The starting design is a nanobody that lies side-on against its target, an archaeal ArnR1-like winged helix-turn-helix domain-containing protein.

Target sequence: MKESEYRSKMRIIFDILDTIDEEGEAKITTILYRANLSYDRLKRYLNELMGAGLVKEETDRKGRKLFYLTGNGRKMLNELRKVISLADAFGLRV

Starting nanobody: QVQLQESGGGLVQAGGSLRLSCAASGNTSNIYAMGWYRQAPGKEREFVASINKDGYTVYADSVKGRFTISRDNAKNTVYLQMNSLKPEDTAVYYCAVFTEIGGFLLLGLAYWGQGTQVTVSS

The two are predicted to dock like this:
């Protein structure tokens, strides 16, 4: 019943990593908007992604945090893209 | 199942140092990364530092240059050397372990320790 209202954790992680990759250096507001997440949920995911070594943060001259993919983050994004593309080809929801 | 045992917390004056340890036991063969998070009273848990199986490290900006994460692969133990401590570093510090299967990182299968208190007085 609620399955159609939720993205899987895998899809959410993909959306976050894909957004950061497209931006090169991503503001939290851009990720929030593009990944369609609440601020608290996005912060939780970003903390988890940094702990796993997929994302890193830096502070710009104005004190704003910017997020980047690590090399492992790009590898994970590429693997997720393959899995999602395969699932789509077979009509499987992810 | 992975079980985590943290140690090394305590009370220290500002400018001081502490070294945290976290030993992983149980089914440790799929550990991809180990790291530290912290939670101050009334705040959400935040990332501090991590190190992956290849030795690649990530740090929160607030601790860069002051904290160093390292690990002993033979003991499945991660360490956090905390130097130049500030009152803002006061928190419960949690060890976390991330696992993988077949090269895929299983973010939903993170394991957490019980936490160790670090208190930095002015």
């Amino acid at each position: 019943m609620k399955e159609s209202e939720y993205r899987s954790k895998m899809r959410i992680i993909f959306d976050i990593l894909d957004t950061i990759d497209e931006e090169g250096e991503a503001k939290i507001t851009t990720i929030l908007y593009r990944a369609n997440l609440s601020y608290d949920r996005l912060k939780r995911y970003l903390n988890e992604l940094m702990g796993a070594g997929l994302v890193k943060e830096e502070t710009d001259r104005k004190g704003r945090k910017l997020f980047y993919l690590t090399g492992n983050g790009r590898k994970m994004l590429n693997e997720l893209r393959k899995v999602i593309s395969l699932a789509d080809a077979f009509g499987l929801r992810v | 199942q992975v079980q985590l045992q943290e140690s090394g917390g305590g009370l220290v004056q500002a400018g001081g140092s502490l070294r945290l340890s976290c030993a992983a036991s149980g089914n440790t063969s799929n550990i991809y990364a180990m790291g530290w998070y912290r939670q101050a009273p009334g705040k959400e848990r935040e990332f501090v530092a991590s190190i992956n199986k290849d030795g690649y490290t990530v740090y929160a900006d607030s601790v860069k240059g002051r904290f160093t994460i390292s690990r002993d692969n033979a003991k499945n133990t991660v360490y956090l050397q905390m130097n130049s401590l500030k009152p803002e570093d006061t928190a419960v510090y949690y060890c976390a372990v991330f696992t993988e299967i077949g090269g895929f990182l299983l973010l939903g299968l993170a394991y957490w320790g019980q936490g160790t208190q670090v208190t930095v007085s002015s």

Residues are numbered sequentially along each chain, not by an antibody scheme. The binder's Tyr37, Phe47, Ser50 and Phe98 gather around the end of a target helix, from Asn47 to Ala52. Binder Val58, Asp61 and Lys64 follow the adjoining strand, while Phe104, Leu105 and Leu107 in CDR3 cover a hydrophobic patch of target Ile13, Leu54, Met76 and Val83. Every structure here, and every gain or loss in binding, is a computed prediction that no measurement has confirmed.

What happens when Y32L/L105Y is applied to the starting design?

The modelled interface deteriorates sharply. Binder Tyr32 in CDR1 had hydrogen-bonded to target Asn72, and Leu105 had rested on target Leu54 and Met76. The variant cannot be placed reliably, so neither mutation can be singled out. The starting design remains the current lead.

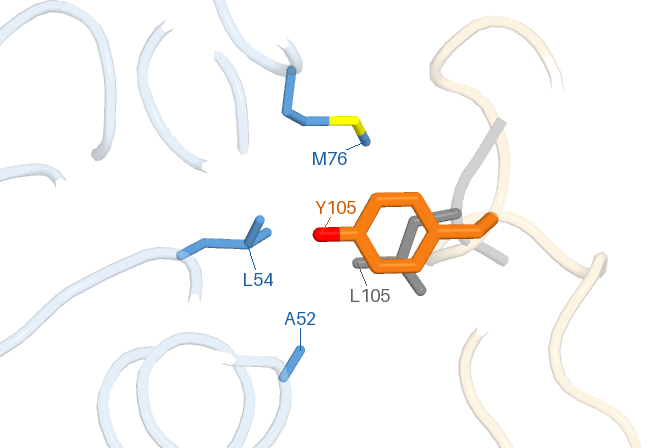
L105Y near target Ala52, Leu54 and Met76, with the old side chain gray, the new one orange and target residues blue. Each close-up shows one of several predicted models, with close polar atoms joined by dashes; some don't hold up in repeat predictions, and the text doesn't count them.

How does Y32E/S50Q fare?

It comes out far behind in the prediction. In the current lead, Ser50 of CDR2 hydrogen-bonds to the backbone of target Met50 and Gly51. Glutamine may be too long for so close an approach, but no dependable pose emerges, and the binder also gives up its Tyr32 ring.

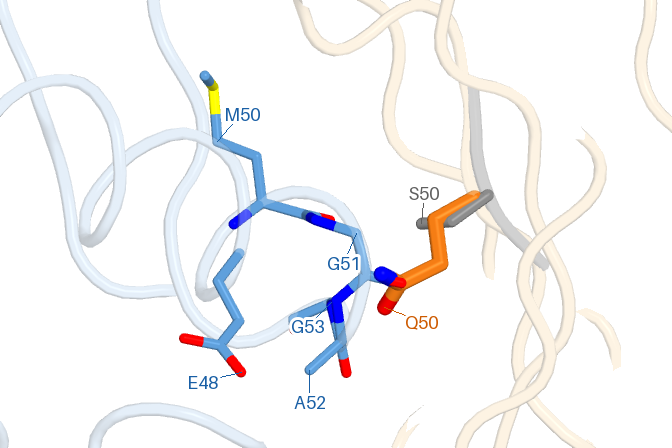
S50Q laid onto the earlier pose, beside target Met50, Gly51 and Ala52.

What does V58T/F98Y/F104I do?

This step falls behind in the prediction. The replaced residues had touched three parts of the target: Val58 at Gly53 and Lys56, Phe98 at the helix end, and Phe104 at Val83. With the variant's placement uncertain, contacts cannot explain the loss.

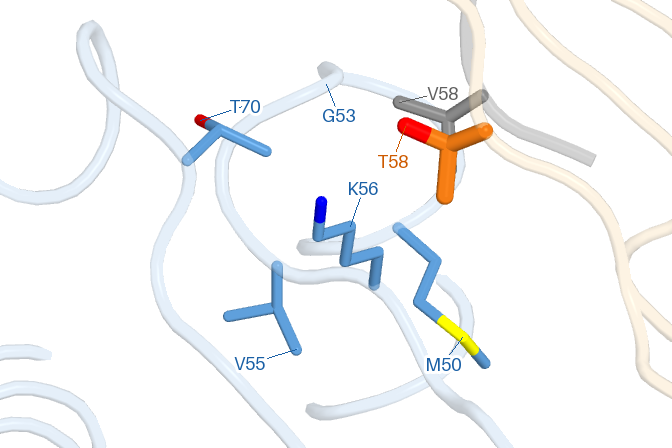
V58T beside target Gly53, Val55 and Lys56.

And N52V/V58N/F98Y?

The modelled interface improves, and this becomes the current lead. Binder Asn58 keeps the contact with target Lys56 and adds a hydrogen bond to the backbone of Val55, plausibly because an amide suits an exposed strand edge. Binder Val52 settles against target Gly53, and Tyr98 still covers target Gly51 and Ala52. The credit belongs to the set.

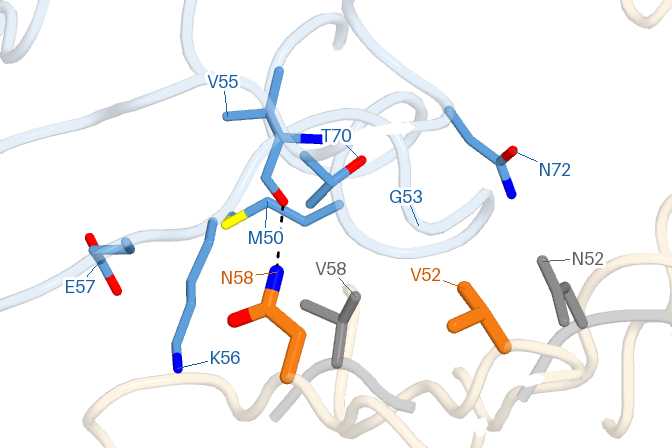
V58N and N52V with target Gly53, Val55, Lys56 and Asn72.

Where does Y32F/E100M leave the design?

It comes out ahead in the prediction, and both mutations are kept. Binder Phe32 lies against target Asn72, which Tyr32 had only grazed in the preceding lead. In CDR3, Met100 trades a salt bridge to target Lys75 for a faint touch on Met76. The binder's Tyr37 and Phe47 also regain contacts with target Asn47, so better overall seating may contribute.

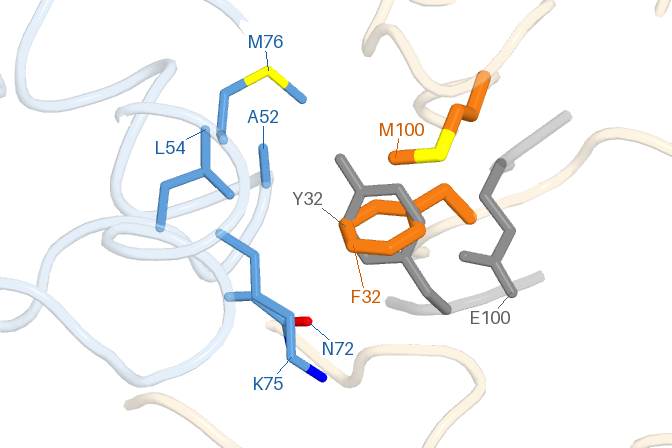
Y32F and E100M near target Asn72, Lys75 and Met76.

What comes of F32Y/Y56F/L107V?

The prediction is essentially unchanged, and the current lead stays. Binder Tyr32 hydrogen-bonds to target Asn72, Phe56 rests on target Thr70 as tyrosine did, and Val107 reaches target Ile13 and Glu48. These conservative swaps seem tolerated, at least together.

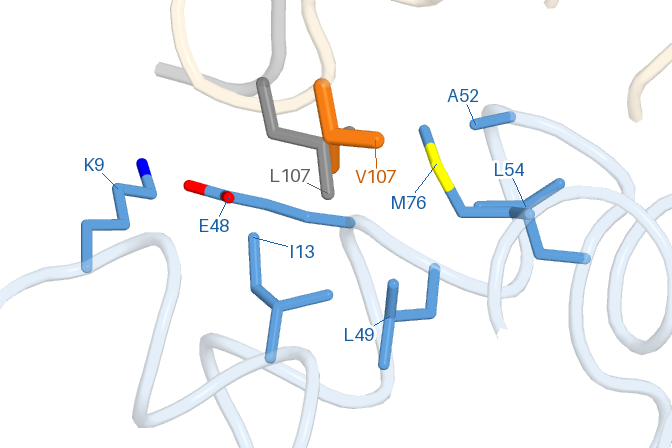
L107V near target Lys9, Ile13 and Glu48.

How does the binder respond to S50D/V52I?

Its modelled interface deteriorates. The binder adopts a different pose, with Asp50 bonding to the backbone of target Tyr39 and Ile52 touching target Leu32. A carboxylate cannot donate hydrogen bonds as serine does, so it probably suits the backbone carbonyls at the original helix end poorly.

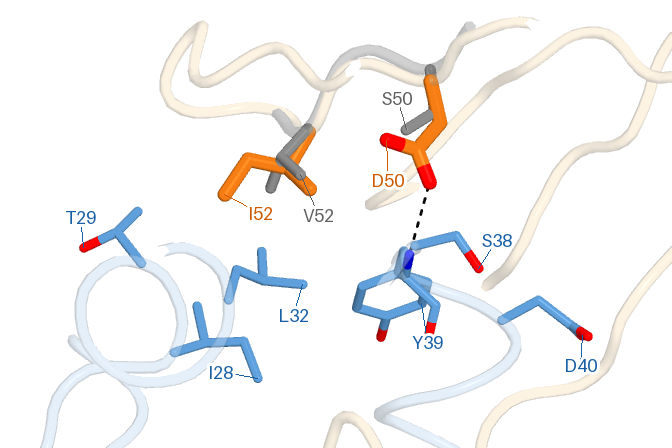
S50D and V52I near target Leu32 and Tyr39, with the old binder laid onto the new pose.

What about S50R alone?

It lands far behind in the prediction, with no trustworthy placement. As the only mutation, it bears the whole loss. Serine fits closely against target Gly51, where there is probably no room for a long, charged arginine.

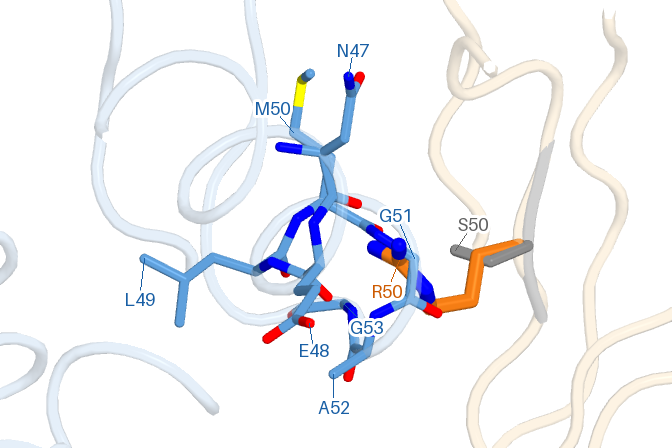
S50R laid onto the earlier pose, beside target Asn47 through Gly53.

What is the effect of N58E/F104V/L107Y?

The modelled interface deteriorates greatly. Binder Glu58 still touches target Lys56 but lacks asparagine's hydrogen bonds to the backbone of target Met50 and Val55. The shorter Val104 hardly reaches target Val83, and Tyr107 meets target Lys9 instead of Ile13. Both strand and patch seem less well held, despite a new salt bridge from binder Glu44 to target Lys43.

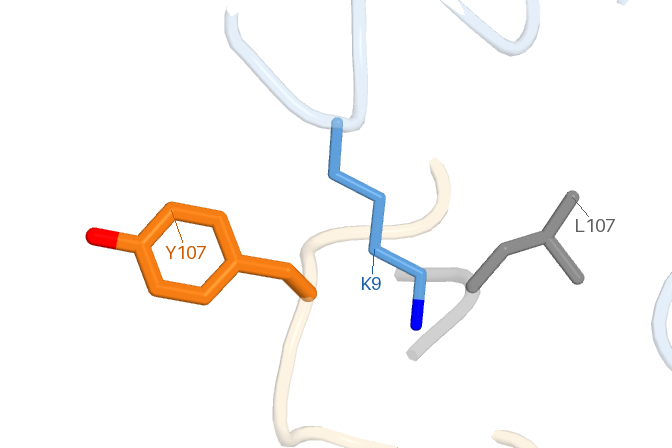
L107Y beside target Lys9, with the old binder laid onto the new pose.

How does S50I compare with the current lead?

The prediction puts it far behind and settles on no clear pose. Isoleucine is uncharged, so charge alone cannot explain the sensitivity of binder position 50. Its branched bulk and missing hydroxyl are the likely problems.

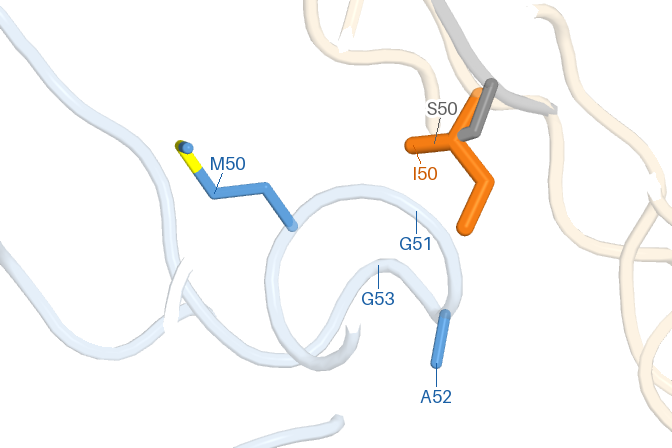
S50I laid onto the earlier pose, beside target Met50 through Gly53.

What follows from L105V?

The modelled interface improves, giving a new current lead. Binder Leu105 had been leaning on target Leu54 alone, whereas Val105 meets both Leu54 and Met76. The compact side chain seems to fit this hydrophobic spot better. An unfavorable approach of binder Glu44 to target Asp40 also disappears.

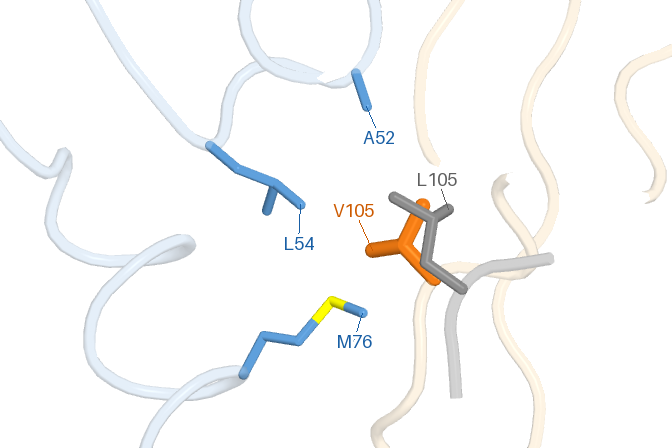
L105V with target Ala52, Leu54 and Met76.

How does V52T/N58T/M100Q turn out?

This step comes out behind in the prediction. Binder positions 52 and 100 make little contact before or after. The clearest local change is that Thr58 lacks the hydrogen bonds to target Met50 and Val55, perhaps for want of reach. Bonds from binder Phe47 to target Asn47 and binder Asp54 to target Asn72 also vanish.

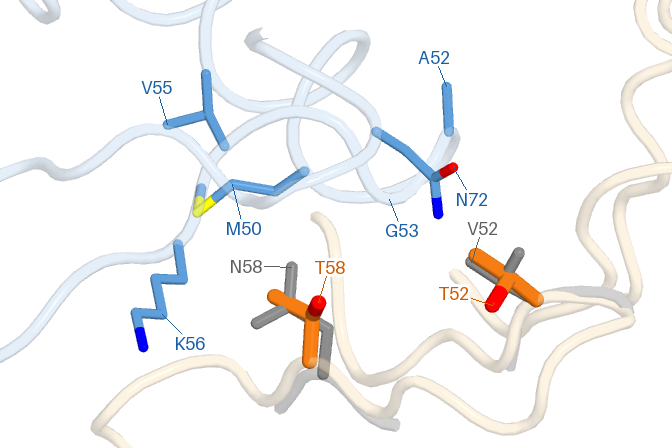
N58T and V52T near target Met50, Gly53, Val55 and Lys56.

What does Y56M/L107K bring?

A large deterioration of the modelled interface follows. Binder Met56 keeps target Thr70 and adds Gly53, but Lys107 finds no lasting partner where leucine had covered target Ile13 and Glu48. Binder Val105 also loses target Leu54. Putting a charge on the hydrophobic patch is the likelier cause.

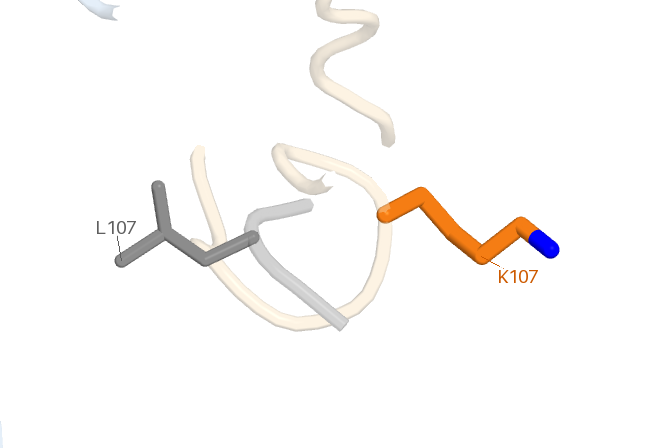
L107K with the old binder laid onto the new pose and no target residue close enough to draw.

And A33P/L107I?

The pair ends up far behind in the prediction. Binder Ala33 had sat against target Ala52, and Leu107 against target Ile13 and Glu48. Proline could distort the CDR1 backbone, and isoleucine branches differently from leucine, but there is no reliable pose to check either idea against.

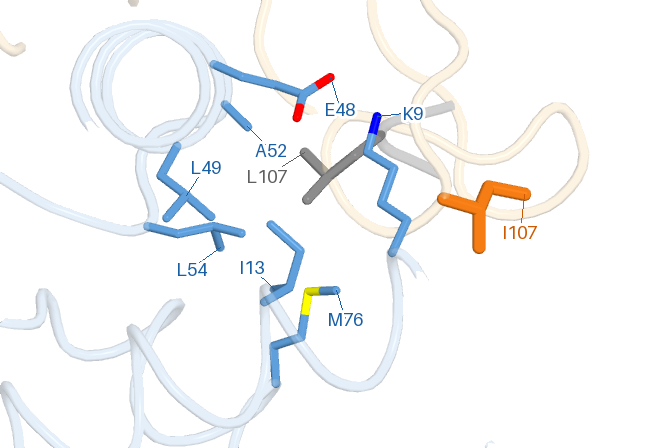
L107I laid onto the earlier pose, near target Ile13, Glu48 and Leu54.

What happens with Y98R/V105I?

The modelled interface deteriorates markedly. Binder Arg98 keeps target Ala52 but loses Gly51, and Ile105 keeps target Leu54 but loses Met76. Binder Tyr37, Phe104 and Leu107 shed contacts too. Glycine leaves a flat surface that a ring probably covers better than a flexible, charged chain.

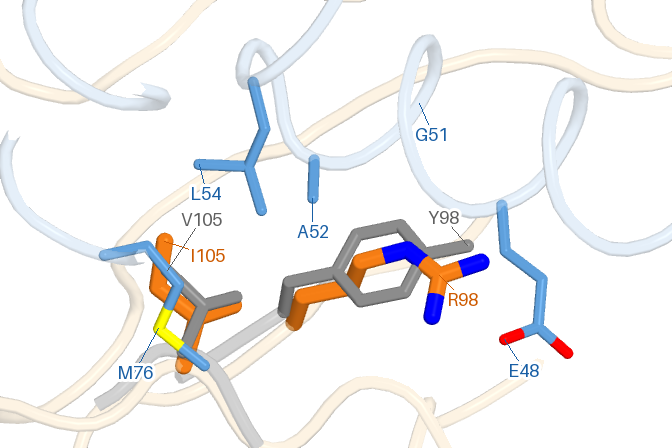
Y98R and V105I with target Gly51, Ala52, Leu54 and Met76.

Where does Y98N/F104I stand?

It stands far behind in the prediction. Binder Asn98, like arginine, misses target Gly51, and binder Tyr37 again loses that residue, supporting a role for the ring at 98. Meanwhile Ile104 shifts along the target helix, from Glu79, Leu80 and Val83 to Lys75, Met76 and Glu79.

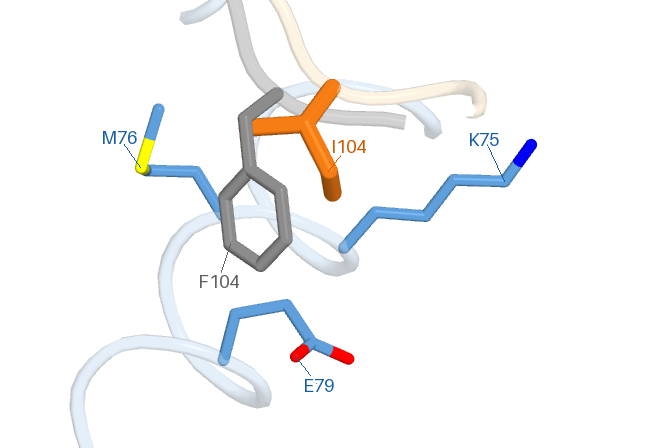
F104I near target Lys75, Met76 and Glu79, with the old binder laid onto the new pose.

What does F32I do by itself?

The modelled interface deteriorates steeply. Binder Ile32 loses the ring's contact with target Asn72 and only brushes Ala52. Farther away, binder Tyr37 loses target Asn47 and Gly51, suggesting that an aromatic at 32 helps seat the whole face in a way hydrophobicity alone does not.

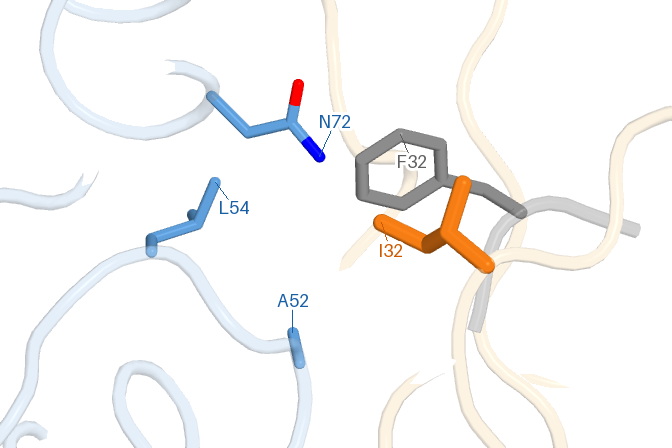
F32I beside target Ala52, Leu54 and Asn72.

How does S50Q/Y59K/L107N perform?

It comes out far behind in the prediction, and its placement is unresolved. Binder Tyr59 had only skimmed target Glu57, so the likelier costs are losing Ser50's bonds to the helix end and turning the hydrophobic Leu107 polar.

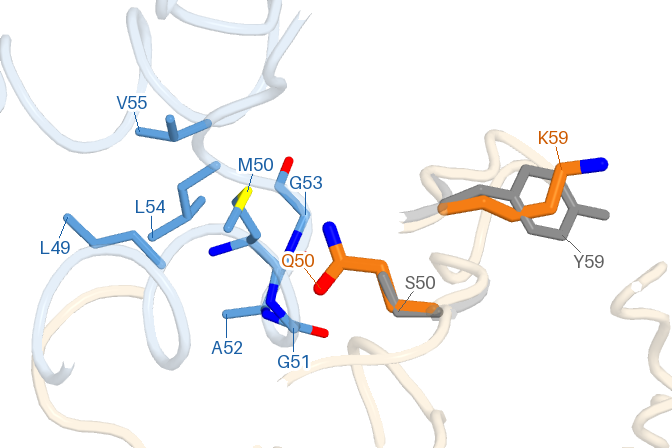
S50Q and Y59K laid onto the earlier pose, with target Leu49 through Val55.

Which design is best overall?

It is the lead carrying Y32F/N52V/V58N/F98Y/E100M/L105V, which comes out far ahead of the start in the prediction and has a confidently modelled interface.

Its sequence: QVQLQESGGGLVQAGGSLRLSCAASGNTSNIFAMGWYRQAPGKEREFVASIVKDGYTNYADSVKGRFTISRDNAKNTVYLQMNSLKPEDTAVYYCAVYTMIGGFVLLGLAYWGQGTQVTVSS

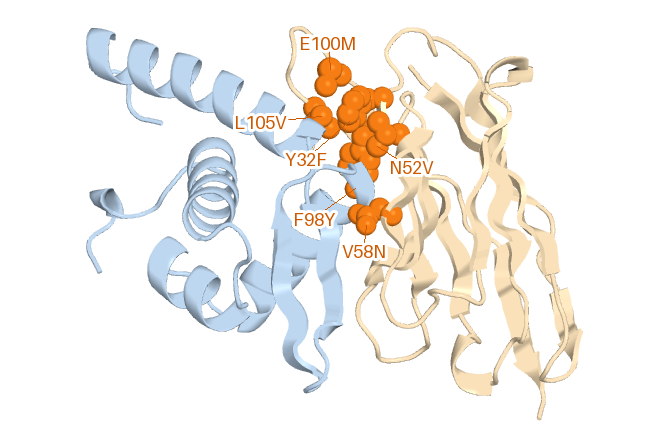
The whole final complex, with the target pale blue, the binder pale orange and side chains that differ from the start as orange spheres.

What does this target want from a binder?

The predictions favor a close fit around the helix end at target Met50, Gly51 and Ala52. The binder's small Ser50 and the amide of Asn58 hydrogen-bond to exposed backbone there and on the adjoining strand, while its Tyr37, Phe47 and Tyr98 rings surround target Gly51. They also favor an aromatic at binder position 32 against target Asn72. On the hydrophobic patch, the preferred arrangement is a large Phe104 reaching target Leu80 and Val83, a compact Val105 on target Leu54 and Met76, and leucine or perhaps valine at 107 on target Ile13.

The clearest things to avoid in the binder are larger or charged residues at 50 and loss of the ring at 32. Designs that drop the ring at 98 or 104, replace Asn58, or make 107 polar also fall behind in the prediction, although those lessons rest on steps with several mutations at once.